The target is a response regulator transcription factor from Thermoactinomycetaceae, or possibly one domain of it: MEEHQVDLTPMERKVAIQIAKGKTNAEIADHLFISQRRVGQLISSIKRKWQVHSRVLIGMMALHLGWATLAIHPRTVEVLEKKVHVR

The starting binder is a nanobody (VHH) of 119 residues: QVQLVESGGGLVQAGGTLKLSCAASGSSSGIFAMAWYRQAPGKQRELVASIFMGIFPYYADSVKGRFTISKDNAENTLYLRMNSLKPEDTAVYYCKALGVRNGNVFLYWGQGTQVTVSS

Computed backbone of the complex, before any changes:
């Protein structure tokens, strides 16, 4: 049995948050005042640390950890529940 | 503390089917992602399939259409149904999980199960 704590650096966390907000690498670079190449390096590091192969999963994980939040409206939640009940 | 135990590996002829299981035990309520990886002799460990939150699957190109990943949340067990098996699928298959505990992310690996596909 092996357990490894996975810590992102502060900059990696900022990148993960921006991915959760749907930002492109160029937008992230502008927001954080770093190069697009550096953004790519940070994303690769997050992928290694979390052992995920999808940019989308980085964003989903930031939402799951509560680092970013989706705005959920009553209609959006109601539609999802209605769809689940029909099926 | 999460423990992952794989089972269901074995020897099968090409074209055959196997179903792998990975039972997660211990403090497993925080698991948000699980995956199957495999490692053939002399090769690097590679992603086979993953599932995020039990509902968003992803498959490597080499297994799309042949393998199906799923998770039983009630039993906290990950599955990999492997159809149309080929000799190149021969490898040790590892279960991986990512979980949140006390606001931190932890990574867990199982010890693996051997799959051998004979021609």
């Amino acid at each position: 049995m092996e357990e490894h704590q996975v810590d992102l650096t502060p900059m990696e966390r900022k990148v993960a948050i921006q991915i959760a907000k749907g930002k492109t690498n160029a937008e992230i670079a502008d927001h954080l005042f770093i190069s697009q190449r550096r953004v790519g390096q940070l994303i690769s590091s997050i992928k290694r640390k979390w052992q995920v192969h999808s940019r989308v999963l980085i964003g989903m994980m930031a939402l799951h950890l509560g680092w970013a939040t989706l705005a959920i409206h009553p209609r959006t939640v109601e539609v999802l529940e209605k769809k689940v009940h029909v099926r | 503390q999460v423990q992952l135990v794989e089972s269901g590996g074995g020897l099968v002829q090409a074209g055959g089917t196997l179903k792998l299981s990975c039972a997660a035990s211990g403090s497993s309520s925080g698991i948000f992602a699980m995956a199957w990886y495999r490692q053939a002799p002399g090769k690097q460990r590679e992603l086979v399939a993953s599932i995020f939150m039990g509902i968003f699957p992803y498959y490597a190109d080499s297994v799309k259409g042949r393998f199906t990943i799923s998770k039983d949340n009630a039993e906290n067990t990950l599955y990999l149904r492997m159809n149309s098996l080929k000799p190149e699928d021969t490898a040790v298959y590892y279960c991986k999980a990512l979980g949140v505990r006390n606001g931190n992310v932890f990574l867990y690996w199982g010890q693996g199960t051997q799959v051998t596909v004979s021609s």

Residues are numbered sequentially along each chain, without an antibody numbering scheme. The site includes the target's N-terminal loop, M1 to V6, a second loop, Q51 to H53, and helical residues including W50, L57, M60, M61, H64 and L65. The binder's CDR3 lies along the N-terminal loop, where V105 and L107 form backbone hydrogen bonds with target V6 and H4, and R101 forms a salt bridge with target E3. CDR1 and CDR2 rest against the helical surface from target L57 to H64.

Every structure and every effect on binding described here is a computational prediction, with no measurement behind it. Each variant is made from the baseline, the best design so far, and compared with it.

The first variant combines F32G in CDR1 with F106D in CDR3 and is expected to be a weaker binder than the starting design. In the baseline, F32 lies against target M61 and H64, and F106 against target E3 and Q5. The variant has no reliable modelled pose, so its contacts are unknown. Glycine removes a nonpolar surface and aspartate brings negative charge near a glutamate, and either could be responsible.

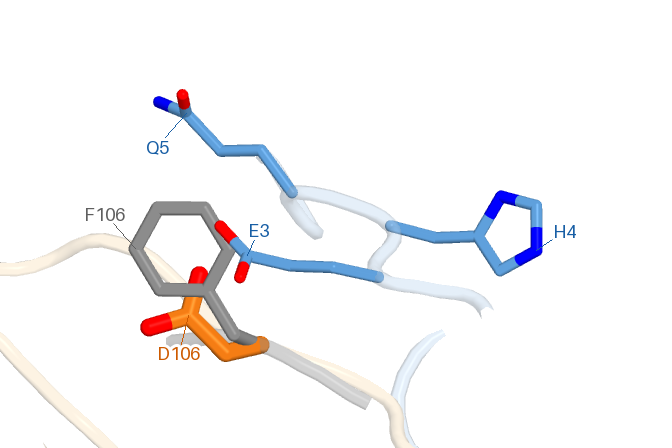
F106D near target E3, H4 and Q5, with the variant laid onto the earlier design's pose, the old side chain in gray, the new one in orange and target residues in blue. These views use one predicted model apiece and draw its polar contacts as dashes; the discussion ignores those that don't recur across predictions.

With N104G and F106Y, both in CDR3, the design is expected to bind about as well as before. Tyrosine keeps the phenylalanine's contacts with target E3 and Q5, as its similar ring would suggest. Glycine only grazes target Q5 and D7, where asparagine rested on Q5, and binder V105 stops packing against target V6. The starting design remains the baseline.

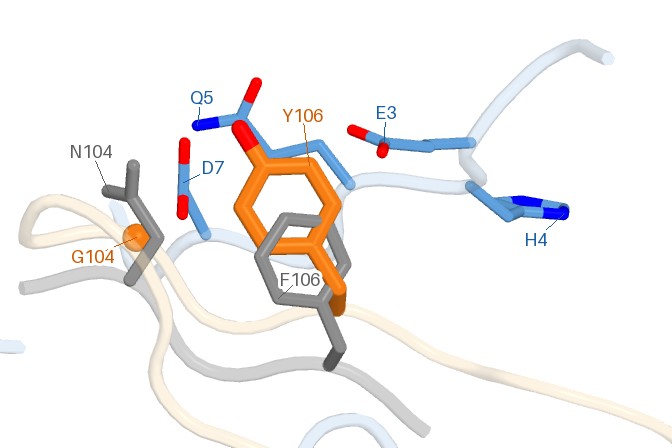
F106Y and N104G with target E3, H4, Q5 and D7.

Pairing F52L in CDR2 with L98G in CDR3 gives what is expected to be a weaker binder. The original side chains meet target L57 and W50, respectively, and the variant cannot be placed with confidence. Both replacements shrink a hydrophobic side chain, but leucine stays nonpolar, whereas glycine leaves nothing to pack and makes the backbone more flexible.

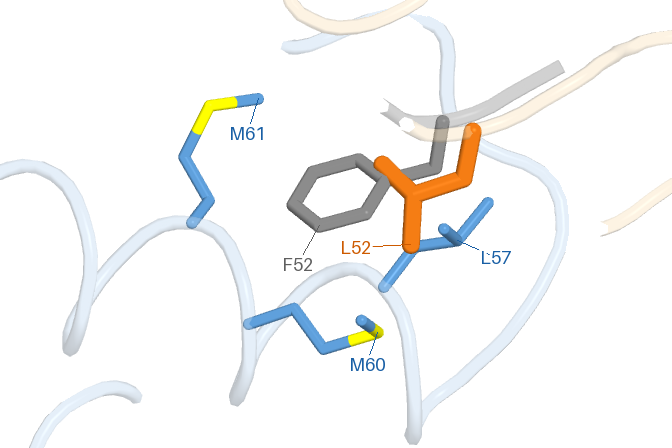
F52L with target L57, M60 and M61.

A weaker binder is also expected from the CDR3 replacements N104Y and Y108E. In the baseline, N104 touches target Q5 and Y108 touches target E3. No dependable pose emerges for the variant. A glutamate at 108 could be repelled by target E2 and E3, although the added bulk at 104 may matter too.

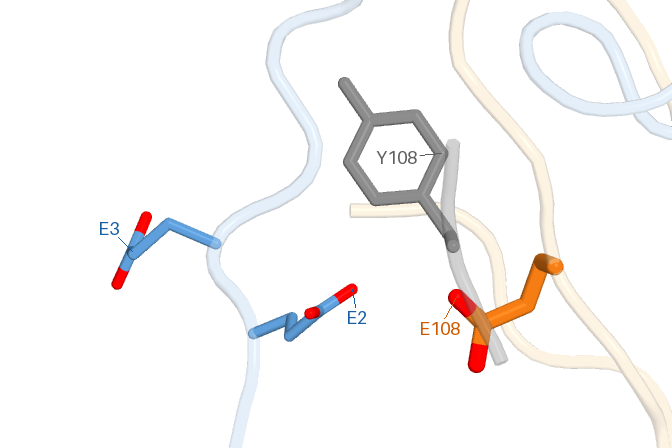
Y108E with target E2 and E3.

The variant carrying M53N in CDR2, with F106I and Y108H in CDR3, is expected to be a weaker binder. It alters the methionine that meets target H64 and the rings that lie against target E3, and its pose is uncertain. Each new side chain offers less nonpolar surface, a plausible cost that cannot be assigned to any one position.

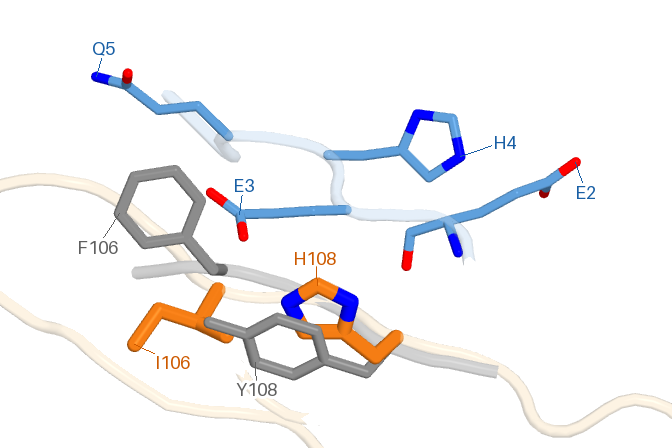
F106I and Y108H near target E2, E3, H4 and Q5, with the variant laid onto the earlier design's pose.

Replacing adjacent CDR3 residues, L107Q and Y108K, produces a design expected to be a stronger binder. Glutamine keeps the backbone hydrogen bond to target H4 and the contact with target V6, and now packs against H4 as well. Lysine still lies along target E3, but also reaches target M1 and hydrogen bonds to its backbone. A long, positively charged side chain plausibly suits this acidic end of the target. Elsewhere, the backbone of binder V2 gains a hydrogen bond to E3, while F106 loses contact with target Q5. Both replacements enter the baseline.

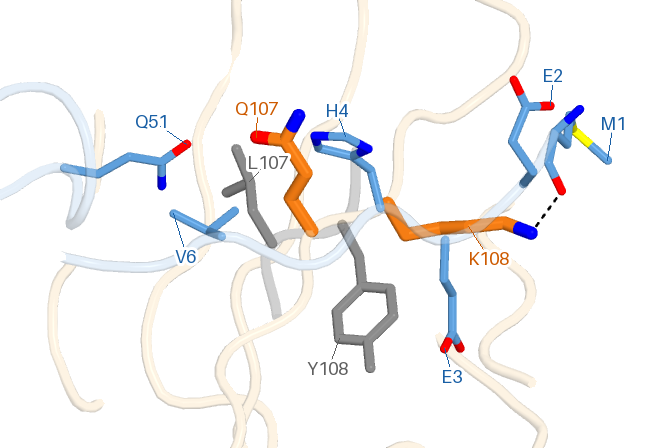
L107Q and Y108K with target M1, E2, E3, H4, V6 and Q51.

A35T in CDR1 and Q107D in CDR3 leave the expected binding essentially unchanged. Threonine, like alanine, only brushes target Q51. Aspartate gives up the packing against target H4 but keeps the backbone hydrogen bond to it and the contact with target V6. That bond persists with leucine, glutamine and aspartate, which may explain why position 107 appears tolerant. Neither replacement is kept.

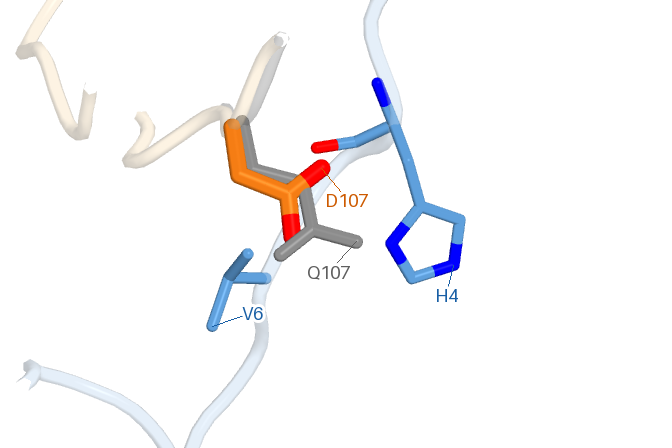
Q107D with target H4 and V6.

When A35H in CDR1 is combined with N104D in CDR3, the result is expected to be a weaker binder. The baseline has A35 at the edge of target Q51 and N104 against target Q5, and the variant finds no convincing pose. Histidine may be too large for the alanine's place, or aspartate may be unwelcome near target D7.

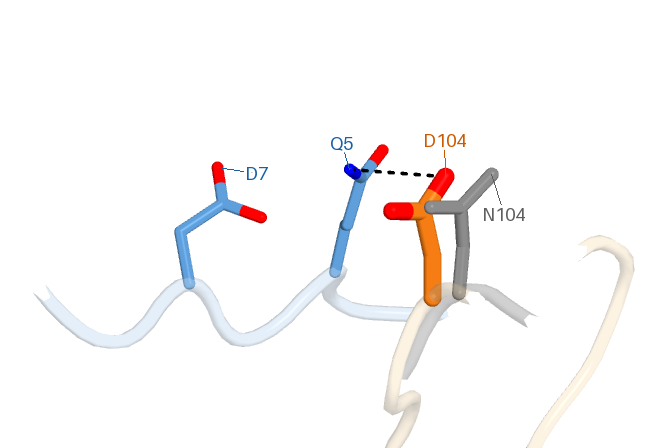
N104D with target Q5 and D7.

The CDR3 pair L98G and K108Y is expected to make a much weaker binder. In this baseline, L98 packs against target W50 and Q51, while K108 touches target E3 and hydrogen bonds to the backbone of target M1. The variant has no trustworthy pose. Removing the leucine and restoring tyrosine probably disturbs both the middle of the site and its N-terminal end.

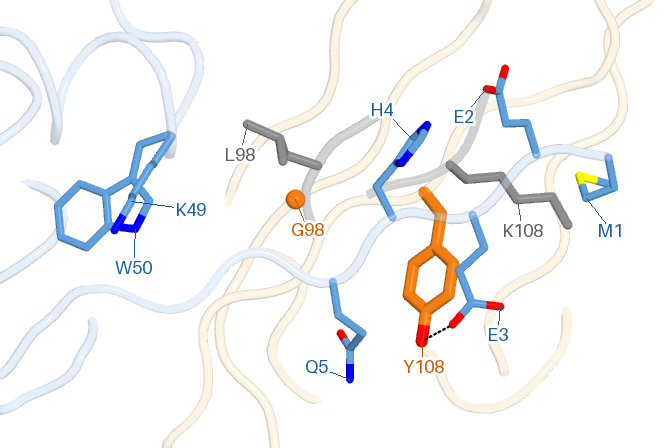
K108Y and L98G with target residues M1 to Q5, K49 and W50.

Y58P in CDR2, together with V105Y and F106R in CDR3, likewise yields what is expected to be a far weaker binder. Y58 ordinarily rests on target H53 and F106 on target E3. V105 pairs its backbone with target V6 and packs against V6 and target L65. No pose can be assigned confidently, but proline may distort CDR2, and tyrosine may crowd the space that valine fills.

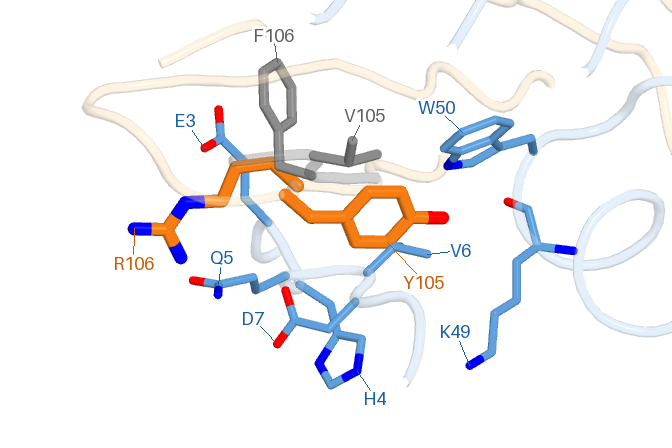
V105Y and F106R near target E3 to D7, K49 and W50, with the variant laid onto the earlier design's pose.

With F32V in CDR1 and S50L in CDR2, the design is expected to be a weaker binder. Valine keeps the contact with target M61 and adds target H64, while leucine reaches target L57, where serine only skimmed target Q51 and H53. Neighboring contacts shift: binder Y37 gains a hydrogen bond to the Q51 backbone, but binder F56 leaves L57 and binder L98 leaves Q51. These mixed changes do not clearly explain the outcome.

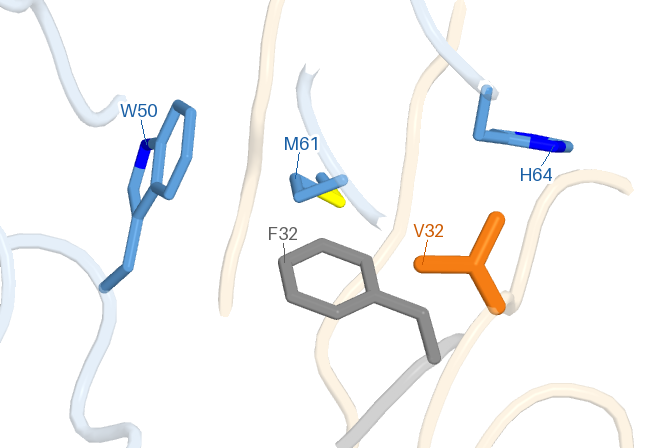
F32V with target W50, M61 and H64.

Introducing A33Q, Y58H and K108H, one in each CDR, gives a design expected to be a weaker binder. A33 had only a marginal contact with target W50 and Q51, Y58 rested on target H53, and K108 reached target M1 and E3. The new pose is unreliable. Histidine lacks lysine's reach and most of its charge, though the larger glutamine or the smaller ring at 58 could also contribute.

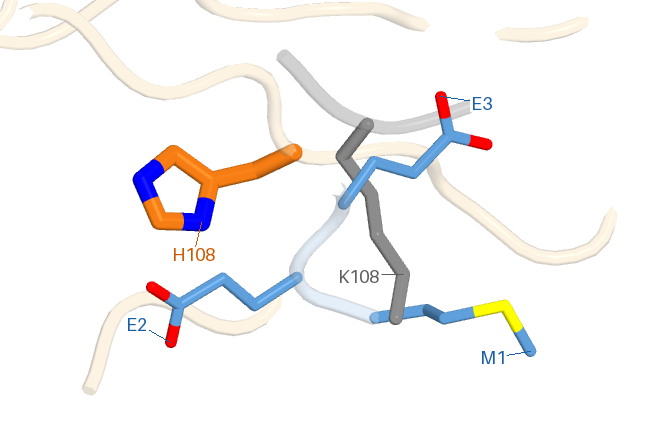
K108H with target M1, E2 and E3.

The variant with F32Y in CDR1 and N104K in CDR3 is expected to be a stronger binder. Tyrosine keeps the ring against target M61 and adds a hydrogen bond to the backbone of target W50, presumably through its hydroxyl. Lysine packs on target Q5 as asparagine did, and its charge may suit nearby target D7. Binder Y37, V100 and V105 gain contacts with target Q51, H64 and W50, respectively, while binder F56 loses target L57 and Q107 stops packing on target H4. The new hydrogen bond is an attractive explanation, but the replacements are not tested separately. Both join the baseline.

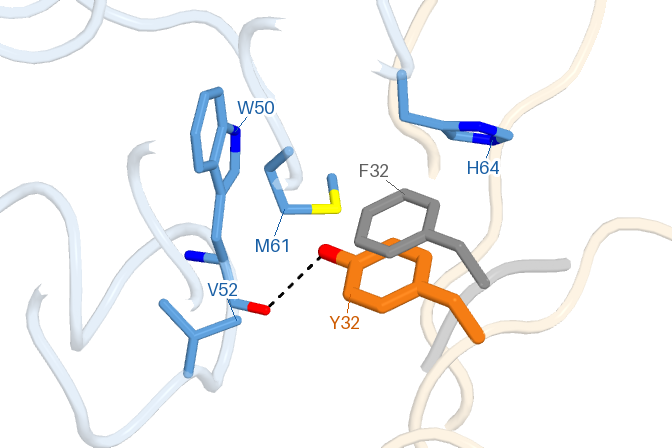
F32Y with target W50, V52, M61 and H64.

F52V and M53F in CDR2, accompanied by G99A in CDR3, give a design that is expected to be a stronger binder than this new baseline. The smaller valine preserves the contacts with target V52 and L57. M53 no longer had a stable contact, whereas phenylalanine there packs against target L57, M60 and M61. Moving the ring along by one residue thus appears to cover this hydrophobic patch better. Position 99 makes no lasting contact in either form, so any effect is probably indirect.

Around these replacements, binder A33 and A35 close onto target Q51, and F56 regains target L57. Binder S50 loses a hydrogen bond to target H53, and L98 and F106 lose contact with target W50 and E3, respectively. All three replacements are carried forward.

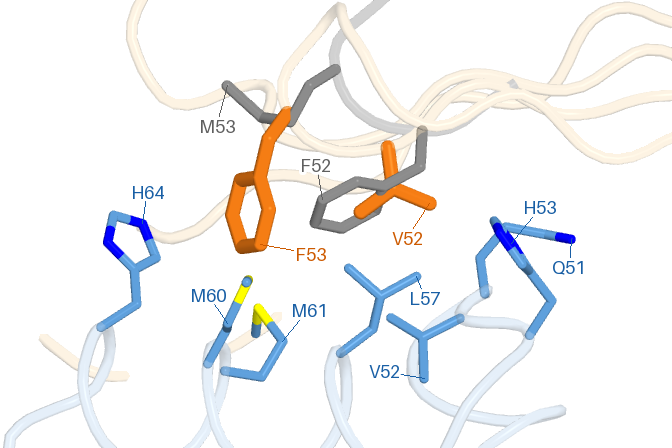
F52V and M53F with target Q51, V52, H53, L57, M60, M61 and H64.

Adding S28T in CDR1, with L98G and V100I in CDR3, is expected to produce a weaker binder. Position 28 has no consistent target contact before or after. Isoleucine keeps valine's contacts with target H64 and L65 and extends to M61. Glycine, however, scarcely reaches target Q51, which also loses its packing with binder A33 and A35 and its hydrogen bond with binder Y37. Binder K96 now packs on Q51, but the loosening around that residue may outweigh this gain.

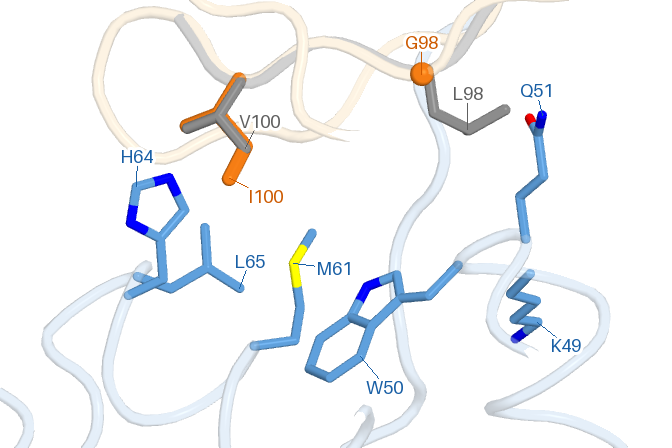
V100I and L98G with target K49, W50, Q51, M61, H64 and L65.

A much weaker binder is expected when Y32F in CDR1, F56T in CDR2 and L98T in CDR3 are made together. Phenylalanine at 32 keeps target M61 but loses both the hydrogen bond and the packing with target W50. Threonine at 56 gives up target L57 and M60 and only grazes target H53, although binder I55 now meets L57. Threonine at 98 keeps the contact with target Q51 and adds a hydrogen bond, while binder A33 and Y37 lose their contacts there. The new polar contact seems unable to offset these losses.

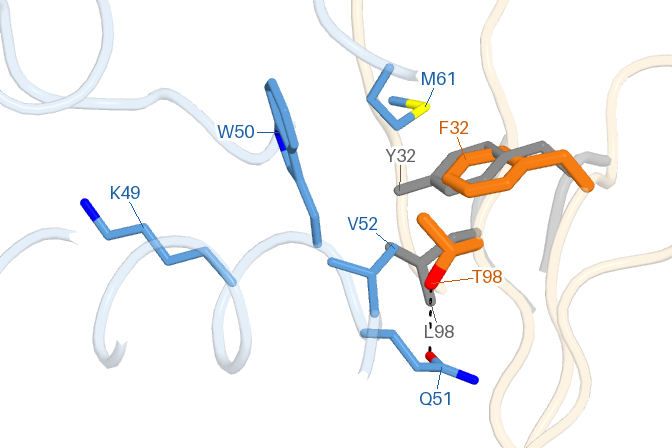
Y32F and L98T with target K49, W50, Q51, V52 and M61.

The conservative replacements I55V in CDR2 and V100I in CDR3 are expected to give a weaker binder. Neither residue at 55 holds a stable target contact, and isoleucine at 100 again adds target M61 to H64 and L65. Binder S50 gains target Q51, while F56 loses target M60. That loss may matter, but the contacts offer no clear explanation.

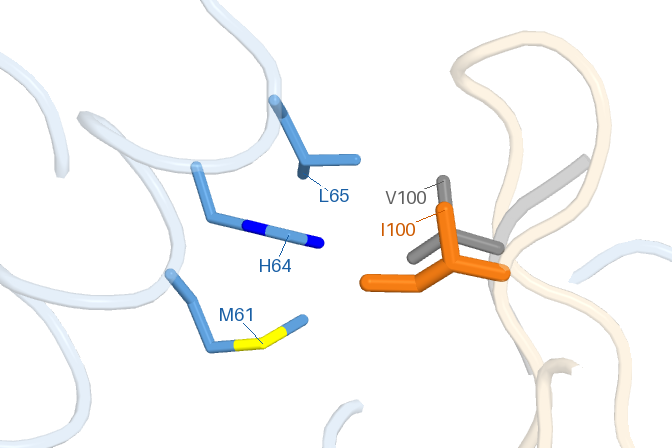
V100I with target M61, H64 and L65.

The best design is therefore the baseline carrying F32Y, F52V, M53F, G99A, N104K, L107Q and Y108K. It has a confidently modelled interface and is expected to be a much stronger binder than the starting nanobody.

Its sequence is: QVQLVESGGGLVQAGGTLKLSCAASGSSSGIYAMAWYRQAPGKQRELVASIVFGIFPYYADSVKGRFTISKDNAENTLYLRMNSLKPEDTAVYYCKALAVRNGKVFQKWGQGTQVTVSS

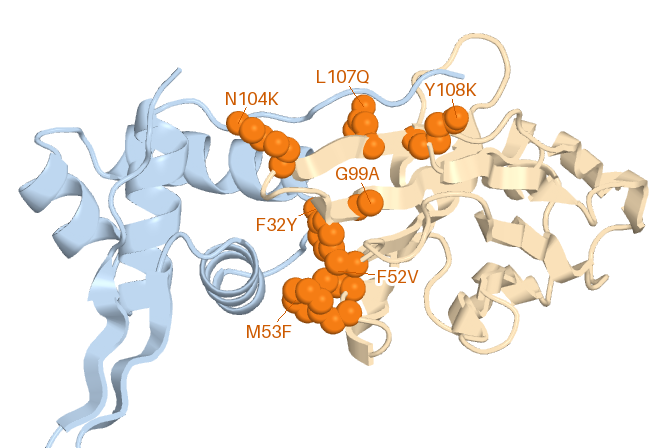
The whole final complex, with the target in pale blue, the binder in pale orange and the side chains that differ from the start as orange spheres.

Against this target, the predictions favor a CDR3 that pairs with the N-terminal loop through the backbones of binder residues 105 and 107, with a compact valine at 105 and some freedom of side chain at 107. They favor positive residues around this acidic loop, namely R101, K104 and K108, and an aromatic ring at 106. On the helical surface, they favor tyrosine at 32, packing on target M61 and hydrogen bonding to the W50 backbone, and phenylalanines at 53 and 56 covering target L57 and M60, with valine at 52 beside them. Between these regions, binder A33, A35, Y37, K96 and L98 surround target Q51.

The predictions count against acidic residues at 104, 106 or 108, glycine or threonine at 98, small residues at 32 or 56, and added bulk at 33, 100 or 105, as well as histidine at 35. Because every variant combines replacements, these preferences are inferences. Their common lesson is that a new contact should be judged together with the contacts it displaces.